# Designing a minibinder against echA8

Our target is the probable enoyl-CoA hydratase echA8, from bacteria.

Target sequence: MVAGDNARFGVPEITLGMMPGAGGTQRLIRCVGKALASRMVLSGEAIDARRAQQAGLVSDIYPPALTDEYALRLAATVARHSPLALRAAKQALRQSQEVGLQAGLQQERQLFTLLSATEDRREGIDAFLQKRTPQFKGR

Starting binder: HLEMVPIAVAIAIFGDYESAYFMLSLDANYYRSEGYEVREDVKHVRNNGVDVGVLRARAYRRR

Here is the predicted structure of the unmutated complex.
Amino acid sequence: MVAGDNARFGVPEITLGMMPGAGGTQRLIRCVGKALASRMVLSGEAIDARRAQQAGLVSDIYPPALTDEYALRLAATVARHSPLALRAAKQALRQSQEVGLQAGLQQERQLFTLLSATEDRREGIDAFLQKRTPQFKGR
Amino acid sequence: HLEMVPIAVAIAIFGDYESAYFMLSLDANYYRSEGYEVREDVKHVRNNGVDVGVLRARAYRRR
């Protein structure tokens, strides 16, 4: 996630006598750690963009007027890559939060090996050696 | 008059919109609690079978 430097992040449900119902107690702790997540959920107090970046909730901060432009540039950069490689990398990244390190490394190896046999891997190497933009086809 | 304040953008790849909407909601919740009207939308960047959803939160001030 990227954010404007004016962004603030909070889980205020406790201030209304409620708790988060859409994964706020589960997803936040995996992003910022137990101490900060507990403070945010139980106090209802927000954190600013710099604190969120330090905790790993936000990868990049920009002036508010530029946030949309830079987010779309990042999306375009991602969209130029191989669909197969992106799906595999995304699966591996997501699973790192669900399994122990050893199981995660085994899954990473399996996904890596499958990608080695793809046409897109061959195109990626050819384009690099020829100093050109690759033309990925998702196979 | 409503003044737009662009605040947070979450990026989803290949339909992981639940995680992206959760991340965005942390920012939207703060601004809603401060009296802003928060509007959320998605823009799609598509290329060669890749669909990247750019989810945005925008806060609007009231008097």
């Amino acid at each position: 996630m990227v954010a404007g430097d004016n962004a603030r992040f909070g889980v205020p449900e406790i201030t209304l006598g409620m708790m988060p119902g859409a994964g706020g107690t589960q997803r936040l702790i995996r992003c910022v750690g137990k101490a900060l997540a507990s403070r945010m959920v139980l106090s209802g107090e927000a954190i600013d963009a710099r604190r969120a970046q330090q905790a790993g909730l936000v990868s990049d901060i920009y002036p508010p007027a530029l946030t949309d432009e830079y987010a779309l540039r990042l999306a375009a950069t991602v969209a130029r890559h191989s669909p197969l490689a992106l799906r595999a990398a995304k699966q591996a990244l997501r699973q790192s939060q669900e399994v122990g390190l050893q199981a995660g490394l085994q899954q990473e190896r399996q996904l890596f090996t499958l990608l080695s046999a793809t046409e897109d891997r061959r195109e990626g190497i050819d384009a690099f050696l020829q100093k050109r933009t690759p033309q990925f086809k998702g196979r | 008059h409503l003044e737009m304040v662009p605040i947070a953008v979450a990026i989803a790849i290949f339909g992981d919109y639940e995680s992206a909407y959760f991340m965005l909601s942390l920012d939207a919740n703060y601004y809603r609690s401060e009296g802003y009207e928060v509007r959320e939308d998605v823009k799609h960047v598509r290329n060669n079978g890749v669909d990247v959803g750019v989810l945005r939160a925008r806060a609007y001030r009231r008097r």

Every structure and outcome we discuss comes from computation rather than measurement.

## Round 1: I7M

We begin with I7M, and predicted binding is essentially unchanged. In the binder's first strand, I7 makes a backbone hydrogen bond with target G4, whereas methionine only grazes G4 and T67. New contacts, including a backbone hydrogen bond from binder P6 to target N6, may compensate. The starting sequence remains our working design.

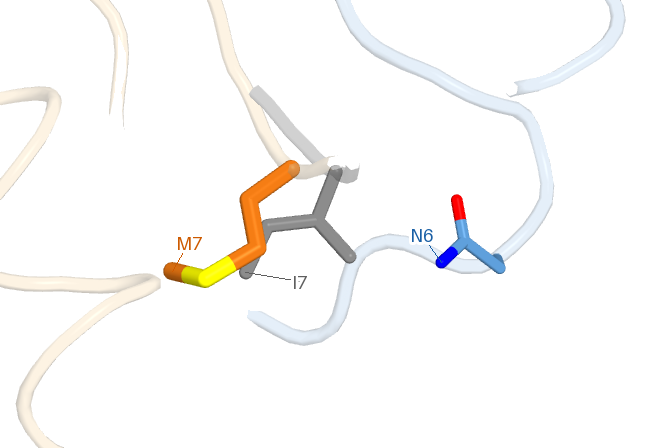
I7M beside target N6, with the old side chain gray, the new one orange and the target blue. Each close-up shows one of several predicted models, with close polar atoms joined by dashes; a bond that most other predictions lack is treated as absent in the text.

## Round 2: D27V

With D27V, predicted affinity stays about level. In the binder's helix, aspartate touches target F9 and hydrogen-bonds to the R8 backbone. Valine keeps only the F9 contact, while binder Y31 picks up target R8 and some packing elsewhere disappears. We retain aspartate.

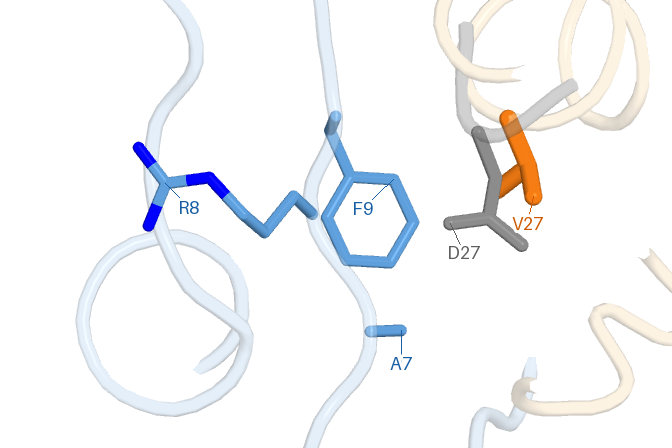
D27V with target A7, R8 and F9.

## Round 3: P6S/M23Q

Now take P6S/M23Q, which is far superior by the score. In the first strand, proline rests against target P64, while serine only skims target N6, A7 and R8. Binder M4 and I7 take over at P64, and the backbone of binder V5 hydrogen-bonds to target N6. In the helix, glutamine keeps methionine's contact with target M1 but gives up L57.

Removing proline may let the strand settle differently, but we cannot separate the two substitutions. Both enter the working design.

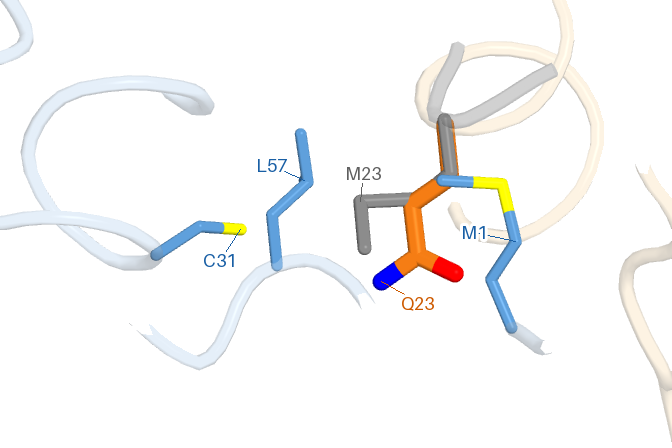
M23Q with target M1, C31 and L57.

## Round 4: A8E

A8E is expected to be a weaker binder. The small first-strand alanine hardly reaches the target, while glutamate lies against target M1 and F9. Placing a charge beside these nonpolar side chains probably costs more than the contact returns, so alanine stays.

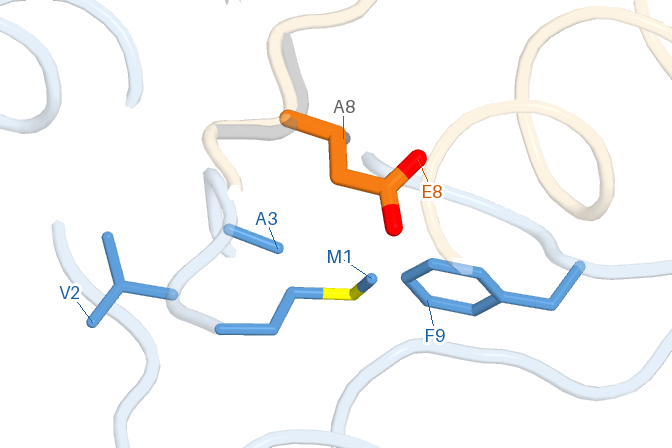
A8E with target M1, V2, A3 and F9.

## Round 5: N48H

N48H leaves predicted binding much as it was. This loop asparagine hydrogen-bonds to the backbone of target F136; histidine merely brushes F136 and P83. Either that bond matters little, or a salt bridge gained between binder R58 and target D68 offsets it. We keep asparagine.

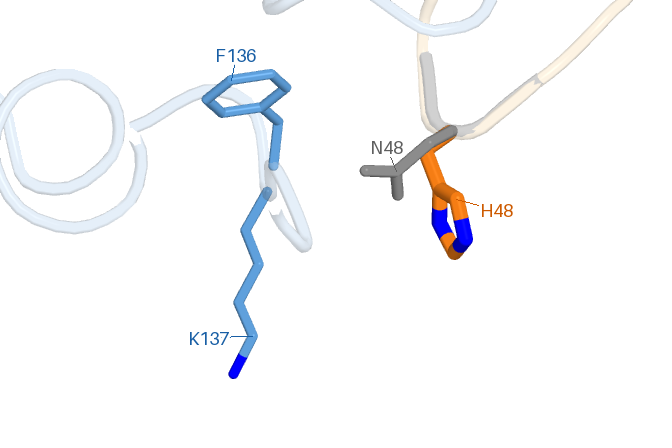
N48H with target F136 and K137.

## Round 6: V5L/A8V

The pair V5L/A8V is comparable by the score. In the first strand, leucine preserves the hydrogen bond to target N6, which uses the binder's backbone. Valine at position 8 reaches target F9, a reasonable nonpolar match, though binder R56 loses packing against target D68. Neither substitution is kept.

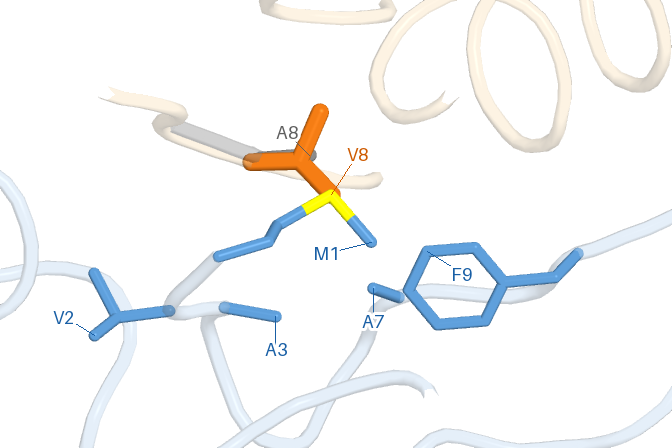
A8V with target M1, V2, A3, A7 and F9.

## Round 7: N48P

With N48P, the design is about as likely to bind, by the model. Proline surrenders the loop's hydrogen bond to target F136 and only grazes P83. Meanwhile, binder I7 and R58 gain contacts with target D68. Again the loop bond looks dispensable, and the working design stands.

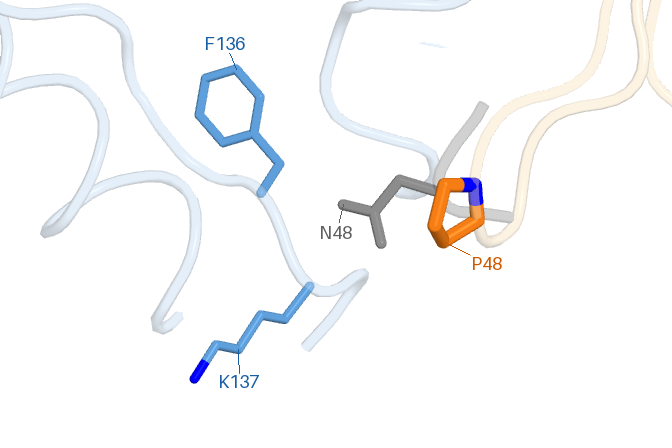
N48P with target F136 and K137.

## Round 8: N47A

Predicted affinity holds steady with N47A. In the second strand, alanine still touches target A79 but cannot make asparagine's hydrogen bond to its backbone. Binder N48 gains a bond to the target R80 backbone, perhaps making up the difference. We leave this substitution behind.

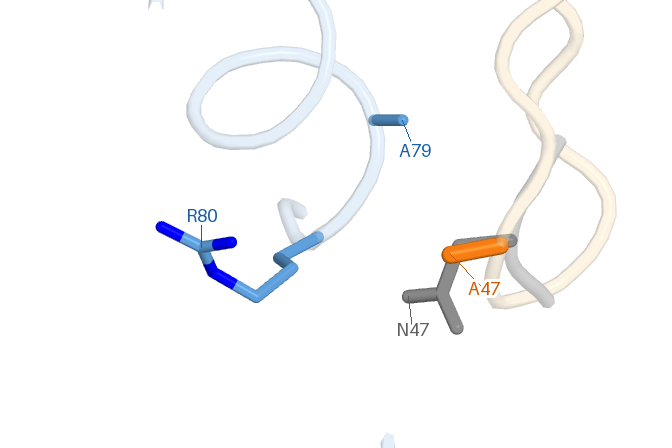
N47A with target A79 and R80.

## Round 9: L26Q

Next is L26Q, and predicted affinity is lower. From the helix, leucine nestles against target F9 and L57. Glutamine preserves the F9 contact and the backbone hydrogen bond with target G10, but loses L57. A polar amide seems poorly suited to this hydrophobic patch, and we keep leucine.

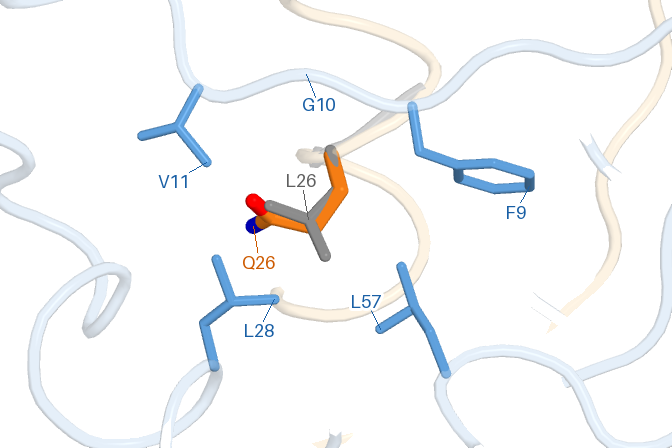
L26Q with target F9, G10, V11, L28 and L57.

## Round 10: F22Q/K43M

F22Q/K43M makes little difference to predicted binding. In the helix, phenylalanine covers target G23, G24, R27 and L28; glutamine retains only R27 among these, hydrogen-bonding to it and to the target A22 backbone. In the second strand, methionine meets target L72 more fully than lysine does. Gains and losses may cancel, and we adopt neither.

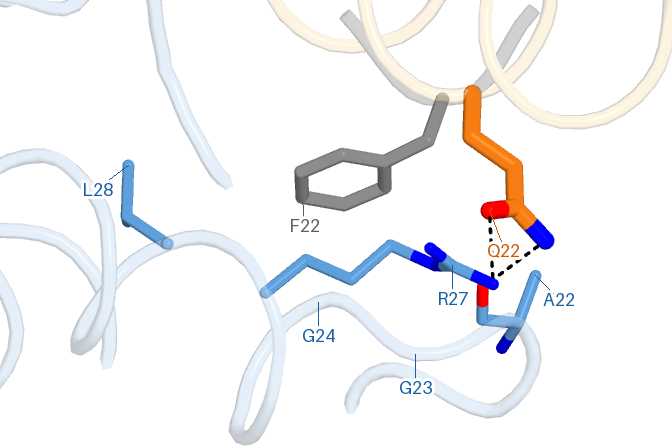
F22Q with target A22, G23, G24, R27 and L28.

## Round 11: D27F

D27F is expected to be a stronger binder. In the working design, this helix aspartate simply rests against target F9. Phenylalanine spans both A7 and F9, and new hydrogen bonds link binder S6 to target N6 and binder Y30 to target R8.

Recall that valine here makes no appreciable difference in the starting design. Although the backgrounds differ, this suggests that the ring's reach matters beyond simply removing a charge. We carry D27F forward.

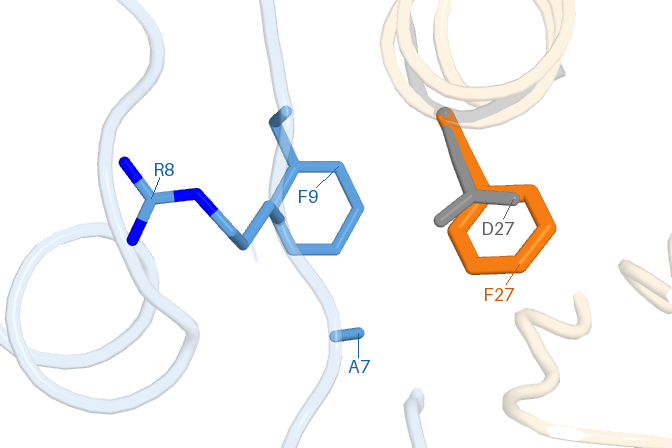
D27F with target A7, R8 and F9.

## Round 12: Y21R

Against this updated working design, Y21R is roughly equal by the score. Neither residue at this helix position has lasting contact with the target, which may explain the tolerance. Binder Y31 loses its hydrogen bond to the target N6 backbone without evident cost. Tyrosine stays.

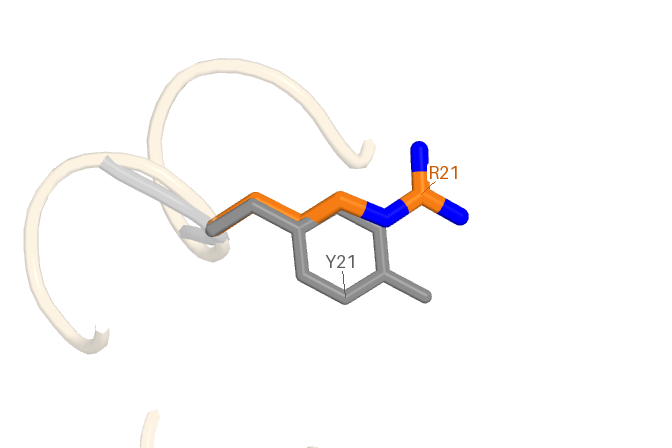
Y21R, with no target residue near enough to show.

## Round 13: F14Y/F22Y

Predicted binding is effectively unchanged by F14Y/F22Y. In the loop, Y14 preserves packing against target P83, L86 and R87 and adds a hydrogen bond to the P83 backbone. In the helix, Y22 holds target G24, R27 and L28 but loses G23. The added hydroxyls seem tolerated together, and we keep both phenylalanines.

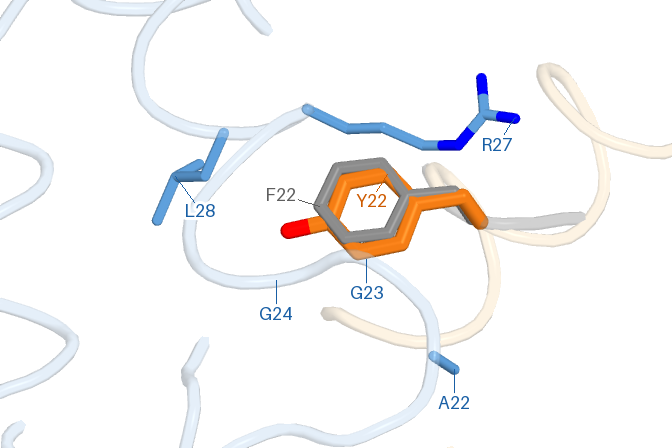
F22Y with target A22, G23, G24, R27 and L28.

## Round 14: N29D

N29D gives a similar predicted affinity. The helix asparagine only skims target P12 and E13. Aspartate makes fuller contact with P12 but brings its negative charge near E13, so repulsion may offset the packing. We stay with asparagine.

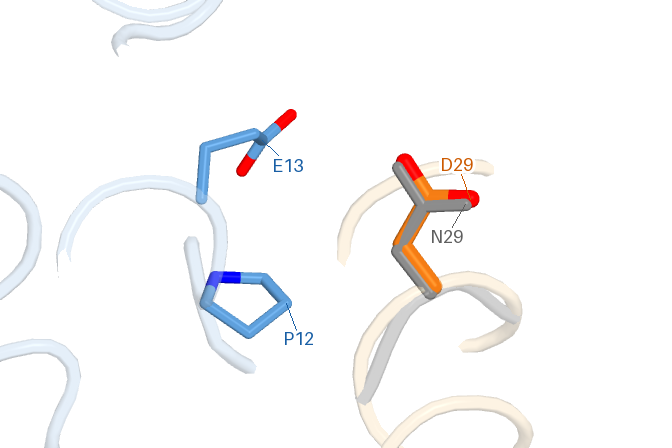
N29D with target P12 and E13.

## Round 15: E37V

By the model, E37V is about equally likely to bind. This second-strand position makes no sustained target contact as glutamate or valine, so its charge probably matters little to the interface. We do not carry it forward.

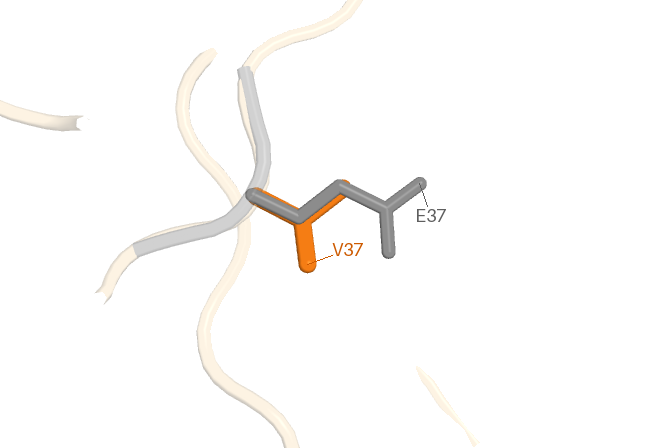
E37V, with no target residue near enough to show.

## Round 16: I7M

We return to I7M in the current working design, and predicted binding again holds level. This time methionine preserves the strand's backbone hydrogen bond with target G4, along with packing against T67 and D68, but loses P64. That contact appears expendable, and isoleucine remains.

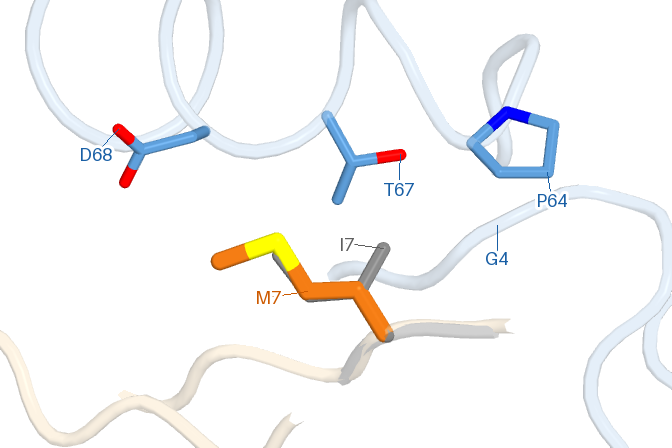
I7M with target G4, P64, T67 and D68.

## Round 17: F14D/L26Y

F14D/L26Y comes out about even by the score. In the loop, aspartate trades phenylalanine's packing against target P83, L86 and R87 for a salt bridge with R87. In the helix, tyrosine keeps leucine's contacts and extends to target V11, G24 and L28, hydrogen-bonding to the backbones of the latter two.

Notice that binder F22 loses target G23, G24 and L28, so the two rings may compete for one surface. We cannot tell what either substitution would do alone, and keep neither.

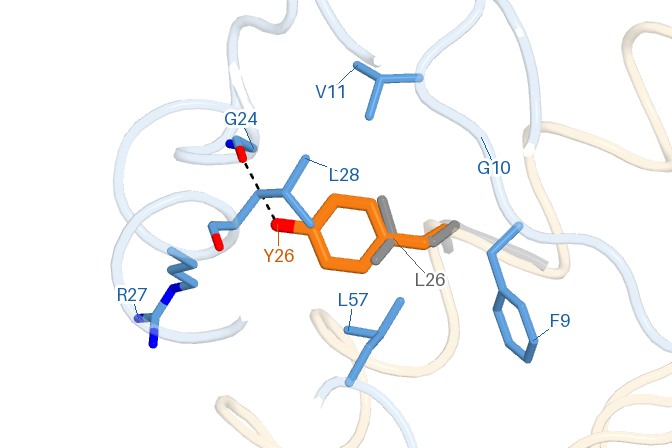
L26Y with target F9, G10, V11, G24, R27, L28 and L57.

## Round 18: I11M/K43T

With I11M/K43T, predicted affinity is about the same. In the first strand, methionine keeps isoleucine's contact with target L74 and adds A75. In the second, the shorter threonine largely withdraws from target L72. These shifts may balance, and the working design stands.

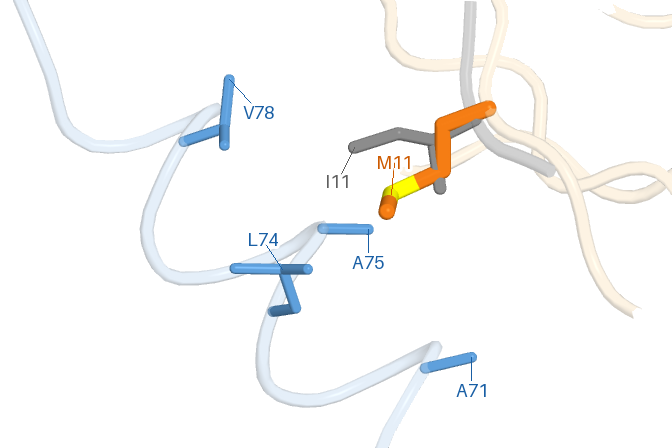
I11M with target A71, L74, A75 and V78.

## P6S/M23Q/D27F: what the predictions favor

Our best design carries P6S/M23Q/D27F. Its predicted binding is greatly improved over the start, and its interface is modelled with confidence.

Final binder: HLEMVSIAVAIAIFGDYESAYFQLSLFANYYRSEGYEVREDVKHVRNNGVDVGVLRARAYRRR

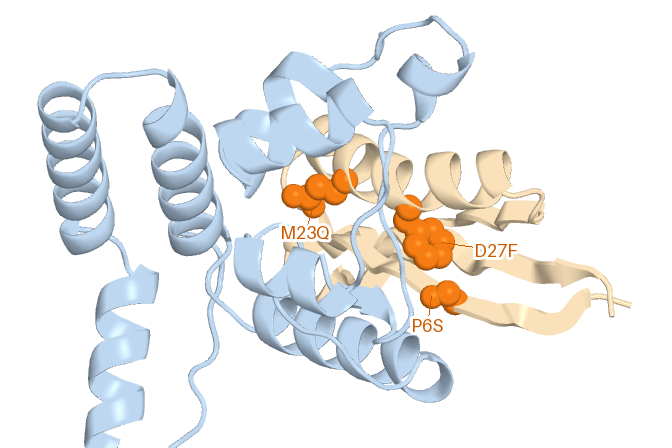
The final complex, with the target pale blue, the binder pale orange and the side chains changed by P6S/M23Q/D27F as orange spheres.

So what does this target want? The predictions favor a first strand whose I7 and V9 pair with the backbone of target G4 and V2. Serine at binder position 6 and glutamine at 23 give the largest predicted gain, as a pair. Along the helix, the predictions favor a sizeable, largely nonpolar residue at 26 against target F9 and L57, and an aromatic ring at 27 against target A7 and F9.

Binder F14 and F22 supply further packing, although paired substitutions replace each without a net penalty. Binder valines 45, 50, 52 and 54 cover the target's helical surface from L72 to L86, and binder R56 and R58 form salt bridges with target D68; these six positions remain untested.

The predictions argue against putting glutamate at binder position 8 or glutamine at 26, both beside target F9. They are largely indifferent to the substitutions tried at binder positions 21, 29, 37, 47 and 48. Above all, they favor a well-seated first strand and nonpolar cover around target F9.